# Mutating a minibinder against an EthD family reductase

The target is a bacterial EthD family reductase, or possibly one domain of it.

Target sequence: MRRRAISLGPIAVLFLLAHCFTPGAWPGPARAQESASERSVTVAYFYRVRWGYQEEFLELFRRNHYPVLEAQVKGGRLLRVEAYTPRFHGDGRADWTFMTVLVFKNWHAFGDNSMEPEIIKRLYPDQEKYKREEKRRFELLEAHWDGLTRIFF

Starting binder sequence: MTPPEKAKRYLRALLEIPDEDGREPSPEARRALLQFVDQVEELDDEELREAADAVRRRYFGGRRQ

Backbone model:
Amino acid sequence: MRRRAISLGPIAVLFLLAHCFTPGAWPGPARAQESASERSVTVAYFYRVRWGYQEEFLELFRRNHYPVLEAQVKGGRLLRVEAYTPRFHGDGRADWTFMTVLVFKNWHAFGDNSMEPEIIKRLYPDQEKYKREEKRRFELLEAHWDGLTRIFF
Amino acid sequence: MTPPEKAKRYLRALLEIPDEDGREPSPEARRALLQFVDQVEELDDEELREAADAVRRRYFGGRRQ
Repeated sequence: MRRRAISLGPIAVLFLLAHCFTPGAWPGPARAQESASERSVTVAYFYRVRWGYQEEFLELFRRNHYPVLEAQVKGGRLLRVEAYTPRFHGDGRADWTFMTVLVFKNWHAFGDNSMEPEIIKRLYPDQEKYKREEKRRFELLEAHWDGLTRIFF
Repeated sequence: MTPPEKAKRYLRALLEIPDEDGREPSPEARRALLQFVDQVEELDDEELREAADAVRRRYFGGRRQ
């Protein structure tokens, strides 16, 4: 793959690969007949990190955001999470330096983020540190891309 | 927020990204964007369909792929 997926965990990567190659996962009559309310929803989120801050951004993501996403997978809101960084110099025209793909269970799960605040309170007892570090994570982004991160929240 | 409202805001945010020379989503991102745009038609919302069409024109040349 020309773009490297950041491993967020061996189980998450294996689940994604197995899911992509499972015969039942391909478009077929059964999938075409699912109701809209039952079909998964795949959403890509794009980040352009300010030059020189990619490592700091990725560390803050791994510390303060990935565990929240993983808990939402365990809670059934998300089926999986993928994360990508550009790997090859030939992708110098990409408009992003980090991208996530979130697969929501269905449209209801896409719209219902009610479990996220409770997950955050449980995972981060020091809420002031969490808020400060999350503010920093977003400050490392170029202002032009902030709209995609706001939609995510 | 209702799914149509959240989807509409997402599509509008995609349109607010500057259209800079030679910058395109990766193949993985293009696949996910196209899949999402195709899925929003399931919500049967006129404003959402208009936003989806605008995203198709900007990122996919108006084609359903």

All structures and binding effects described here were computed, and none was measured.

Design 1. E42D, in helix 3 of the binder, was predicted to be beneficial. Like the glutamate, Asp42 formed a salt bridge with target Arg39, hydrogen-bonded to target Trp107 and touched target Ala36, but it also packed against the tryptophan. The shorter side chain may have held the same charge in a snugger fit. This design became the parent, the best so far and the base for further mutations.

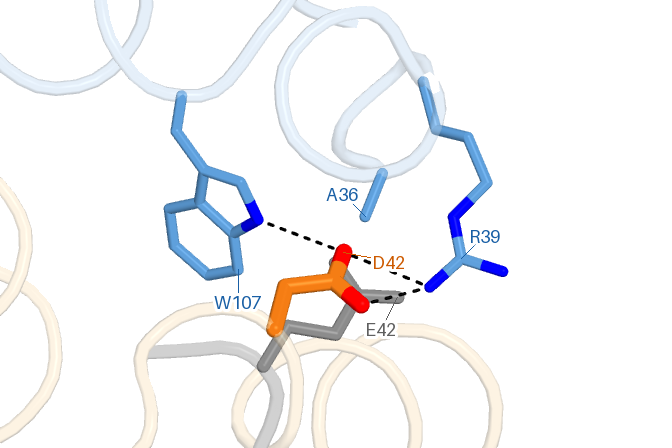
E42D beside target Ala36, Arg39 and Trp107, with the old side chain in gray, the new one in orange and the target's residues in blue. In every panel, a dashed line is a polar contact in that particular model; the discussion ignores those that don't recur across predictions.

Design 2. With V40A, D42E, L43E and D53R, predicted binding was far weaker. No reliable complex was modelled, and the parent was kept. Binder Leu43 had rested against target Trp107, which Val40 only grazed, while Asp53 had no lasting contact. Since the starting binder had tolerated Glu42, a likelier cause was trading the leucine for a charge beside an aromatic ring, though the effects could not be separated.

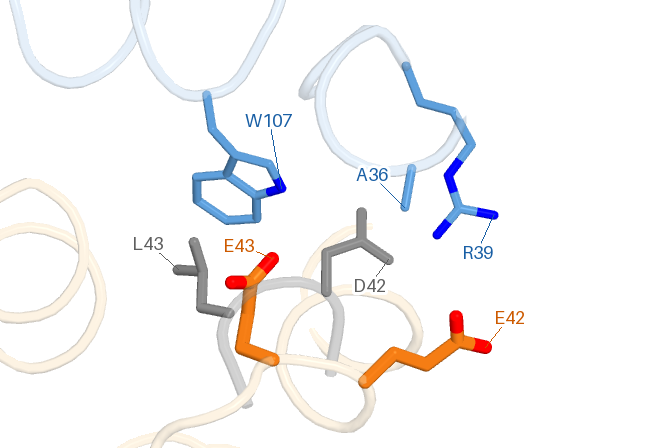
D42E and L43E near target Ala36, Arg39 and Trp107.

Design 3. Q39N, in helix 3, was predicted to diminish binding greatly. Binder Gln39 had hydrogen-bonded to the backbone of target Ser40 and Thr42, whereas the variant could not be placed with confidence. Asparagine carries the same amide on a chain one carbon shorter, so it probably could not reach those partners. The mutation was dropped.

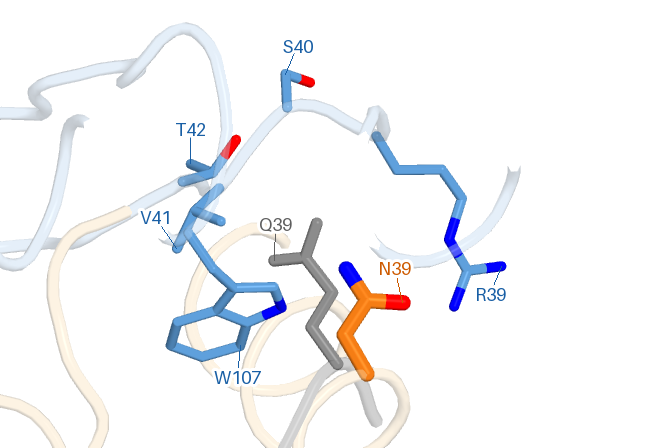
Q39N near target Ser40, Val41 and Thr42.

Design 4. Y10V, R23Y, Q39N and D42V made the binder far less likely to bind, by the model, and were discarded. Binder Tyr10 had packed against target Val43 and Ala44, Arg23 had lain along the target's Gly92–Asp95 stretch, and Asp42 had paired with target Arg39. No dependable complex emerged. Q39N had been enough for that on its own, so little could be learned about the other mutations.

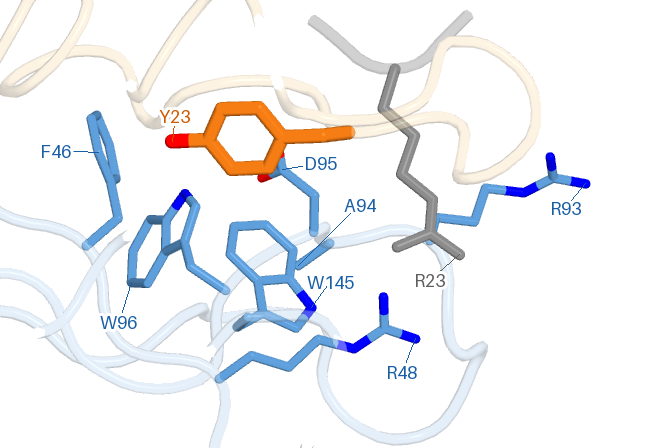
R23Y near target Arg48, Arg93, Ala94 and Asp95.

Design 5. Predicted binding was much weaker with K6F, R31Y, F36W and D42V, and the parent stayed. Binder Lys6 had packed against target Phe110 and hydrogen-bonded to its backbone, while Arg31 only brushed the target. Binder Phe36 had nestled among target Val41, Val43, Trp107 and Phe110. The variant had no trustworthy placement, which could reflect crowding at position 36 or the loss of polar groups at positions 6 and 42.

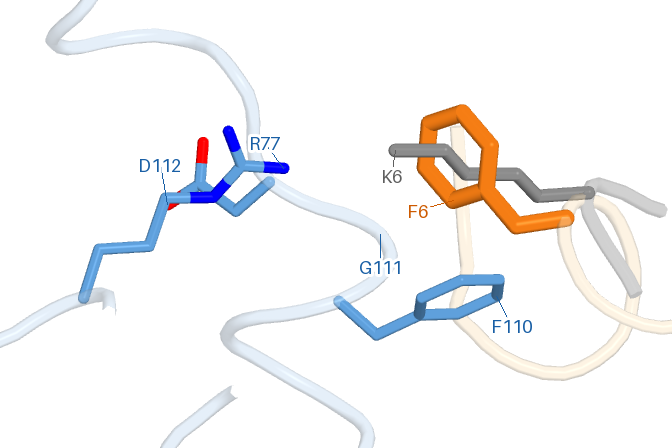
K6F near target Arg77, Phe110 and Gly111.

Design 6. Y10N, I17P, E28Q and A32D were predicted to be strongly deleterious, and were set aside. In the parent, Tyr10 had covered target Val43 and Ala44, Ile17 had met target Trp145 and Leu148, Glu28 had touched target Tyr84, and Ala32 had packed against target Val101. The model found no convincing complex. Losing the aromatic ring and putting a charge against a valine were both plausible causes.

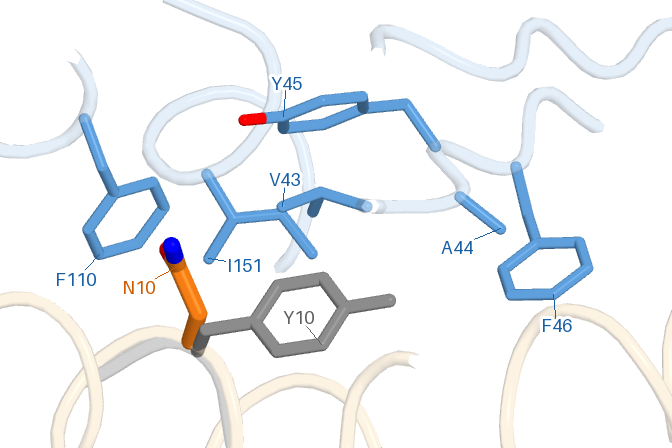
Y10N near target Val43, Ala44 and Tyr45.

Design 7. P4N and A13S, both in helix 1, were predicted to boost binding. Binder Pro4 had made no consistent contact, but Asn4 hydrogen-bonded to target Trp107, and nearby Ala7 began to pack against that residue. Ser13 gave up the alanine's packing on target Leu148 and Ile151. The gains around the tryptophan may have outweighed that loss, although neither mutation was tried alone. Both were carried forward in the new parent.

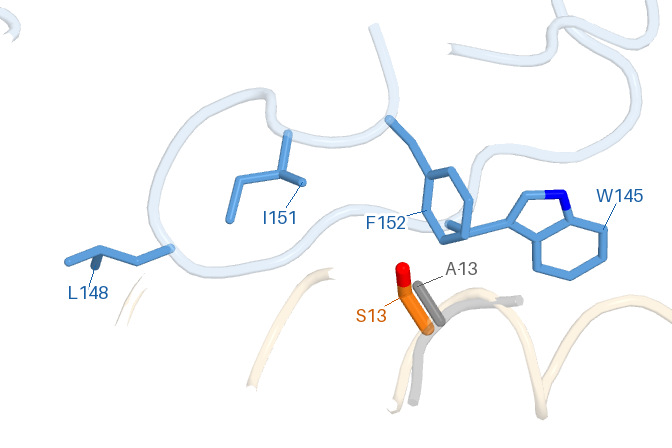
A13S near target Leu148 and Ile151.

Design 8. Q39N, now on the new parent, left the binder much less likely to bind, by the model. Here Gln39 had hydrogen-bonded to the backbone of target Ala36, Arg39 and Ser40, and again the asparagine variant could not be reliably placed. The repeat supported the inference that this position needed glutamine's reach, and Gln39 was retained.

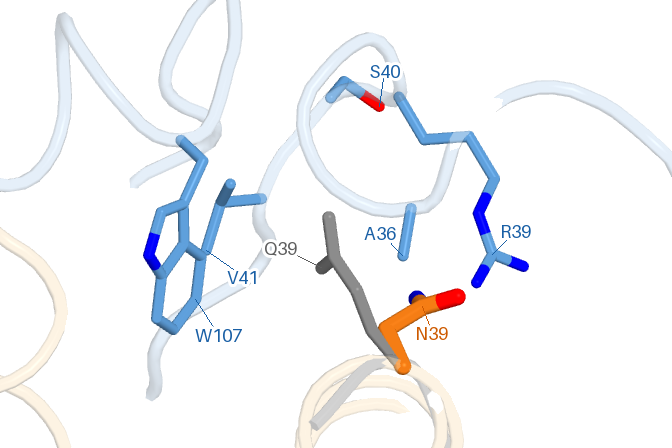
Q39N near target Ala36, Arg39 and Ser40.

Design 9. For M1R, K6Y, I17R and R23E, predicted binding was far weaker. Binder Met1 had only skimmed target Gly111, Lys6 had bonded to the backbone of target Phe110, and Ile17 had packed against target Phe152. The mutations removed like-charge pairings of Lys6 with target Arg77 and Arg23 with target Arg48, yet no credible complex resulted. Any electrostatic relief was perhaps outweighed by lost contacts at positions 6 and 17. The parent stood.

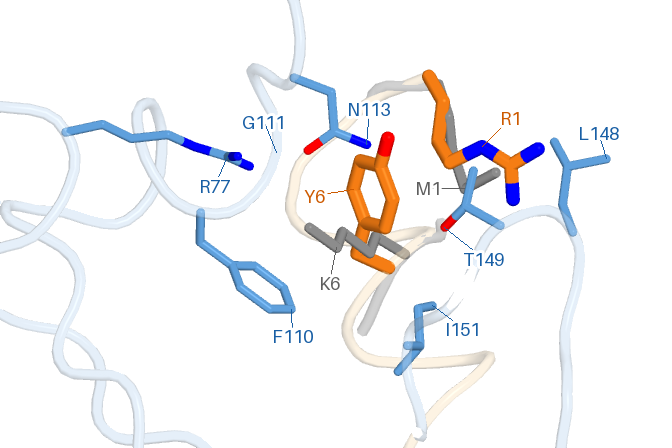
K6Y and M1R near target Arg77, Phe110 and Gly111.

Design 10. D21N, E24R, F36Y and V40I were predicted to diminish binding sharply, and were not adopted. Binder Asp21 and Glu24, in helix 2, had no stable target contacts, whereas Phe36 and Val40 both packed against target Trp107. With no reliable complex to inspect, suspicion fell on helix 3, where an added hydroxyl or a bulkier side chain might have fitted the hydrophobic patch poorly.

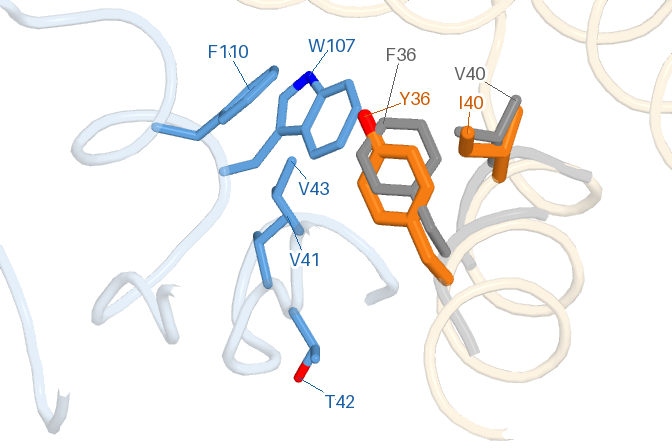
F36Y and V40I near target Val41, Val43, Trp107 and Phe110.

Design 11. The loop mutations P25F and L43Q were predicted to be deleterious. Phe25 reached target Phe46, which the proline had not engaged. Gln43 still packed against target Trp107 and hydrogen-bonded to it, but lost the leucine's contacts with target Ala36 and Ser37. Binder Arg31 also lost its salt bridge with target Glu82. These losses may have exceeded the gains, and the parent was kept.

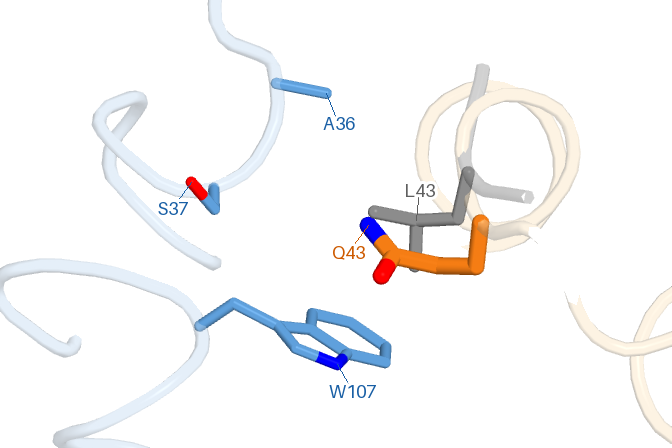
L43Q near target Ala36, Ser37 and Trp107.

Design 12. With D21I, E24R, P25F and Q35K, the binder was more likely to bind, by the model. Positions 21, 24 and 25, previously without steady contacts, all engaged the target. Ile21 packed against target Arg48 and Trp145, Arg24 formed a salt bridge with target Asp95 despite the nearby target Arg93, and Phe25 packed against target Phe46. Lys35 lost the glutamine's hydrogen bond to target Thr42.

The broader interface probably explained the gain, though no one mutation could be credited. P25F and the loss of binder Arg31's salt bridge recurred here, which pointed tentatively to L43Q as the liability in design 11. This design became the parent.

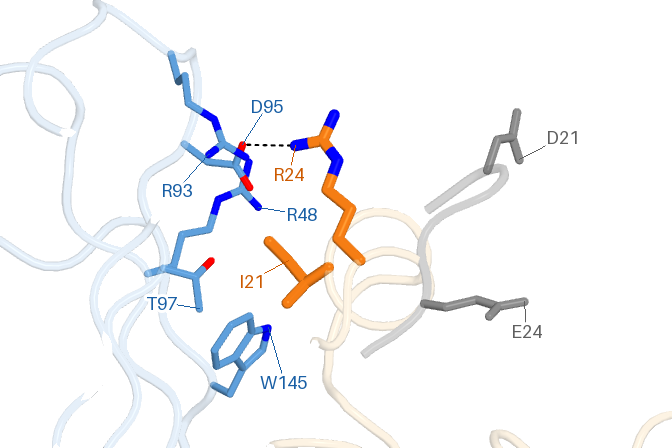
D21I and E24R near target Arg48, Arg93, Asp95 and Trp145.

Design 13. Y10F, R24E, A29E and D42E were predicted to be highly deleterious, and the parent remained. Phenylalanine lacked the hydroxyl through which binder Tyr10 presumably bonded to the backbone of target Ala44. Glu24 reversed the charge facing target Asp95, Glu29 put a charge where alanine had packed against target Phe46 and Met99, and Glu42 lengthened the partner of target Arg39. No confident complex was obtained, and several of these changes could have contributed.

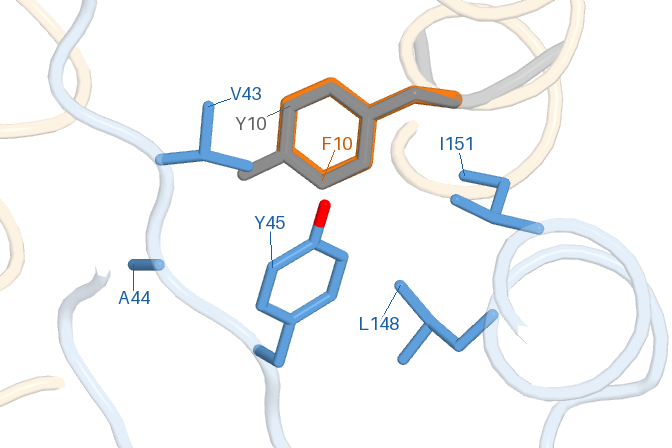
Y10F near target Val43, Ala44 and Tyr45.

Design 14. A32G, in helix 3, made predicted binding far weaker. Binder Ala32 had only grazed target Thr42 and Ala44, so its direct contacts hardly explained the result. Elsewhere, Ser13 gained a contact with target Ile151, but Tyr10, Leu14 and Glu28 lost their packing on target Tyr45, Phe46 and Tyr84, respectively. Glycine favors helices poorly and may have loosened the binding face. The alanine was kept.

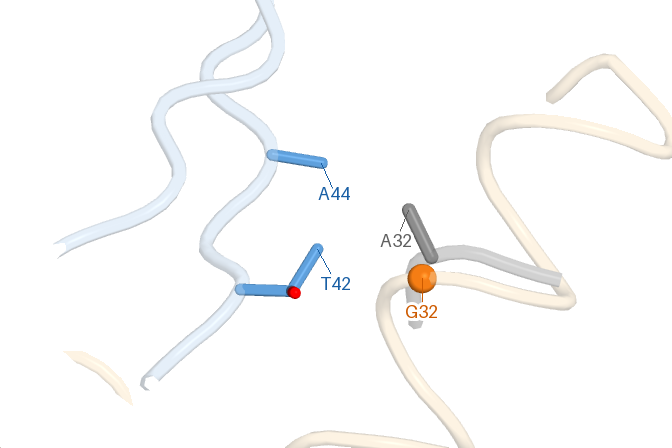
A32G near target Thr42 and Ala44.

Design 15. R9Q, in helix 1, was predicted to be neutral. Binder Arg9 had no persistent contact in the parent, and Gln9 packed against target Gly147. That contact apparently added little, suggesting a peripheral position. The parent was unchanged.

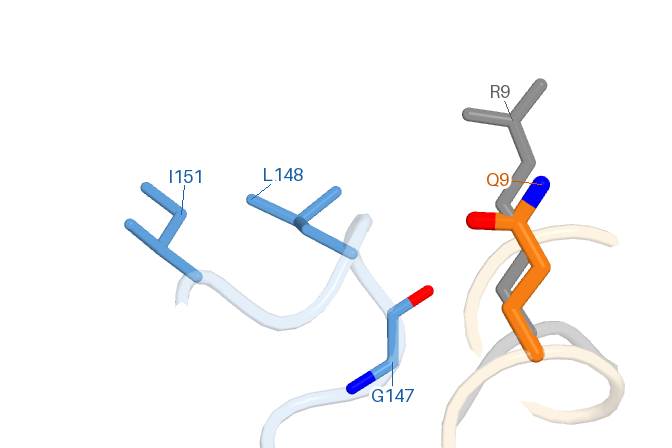
R9Q near target Gly147, Leu148 and Ile151.

Design 16. F36W, in helix 3, was predicted to diminish binding severely and was rejected. Binder Phe36 had sat among target Val41, Val43, Trp107 and Phe110, while the tryptophan variant could not be reliably placed. The site seemed to fit a phenyl ring with little room to spare, consistent with designs 5 and 10, which had also enlarged this side chain.

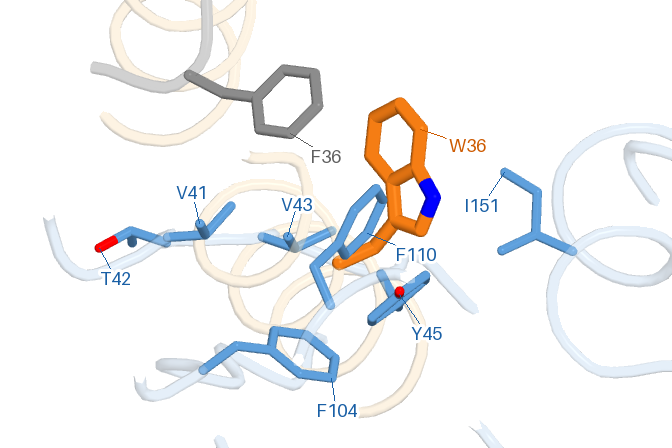
F36W near target Val41, Val43 and Phe110.

The best binder overall was design 12, carrying P4N, A13S, D21I, E24R, P25F, Q35K and E42D. Its predicted binding was far stronger than that of the starting binder, and its interface was modelled with confidence.

Final binder sequence: MTPNEKAKRYLRSLLEIPDEIGRRFSPEARRALLKFVDQVEDLDDEELREAADAVRRRYFGGRRQ

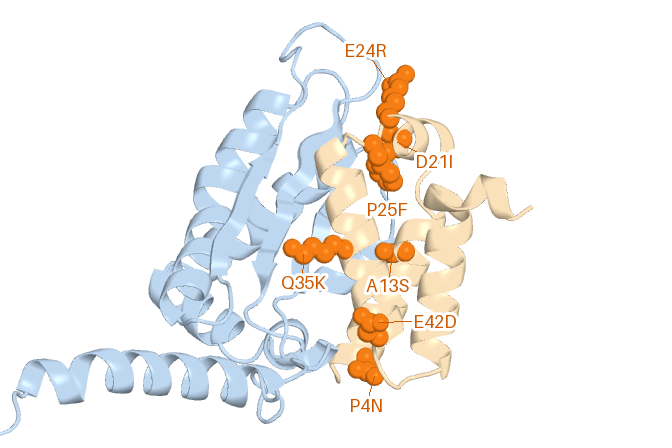
The whole final complex, with the target in pale blue, the binder in pale orange and side chains that differ from the start as orange spheres.

For this target, the predictions favored close hydrophobic packing with polar side chains of the right length alongside. Single mutations gave the firmest evidence, supporting binder Phe36 in the patch formed by target Val41, Val43, Trp107 and Phe110, Gln39 reaching the target backbone, Asp42 paired with target Arg39, and Ala32 within helix 3.

Less directly, the predictions favored binder Tyr10 along target Val43–Tyr45, Lys6 against target Phe110, and Asn4, Val40 and Leu43 around target Trp107. They also supported nonpolar side chains at binder positions 14, 17, 21, 25, 29 and 33 over target Phe46 and Trp145, with a positive charge at position 24 facing target Asp95. They argued against tryptophan at binder position 36, asparagine at 39 and glycine at 32, and, more tentatively, against polar or charged replacements for the binder's hydrophobic contacts at 17, 29 and 43.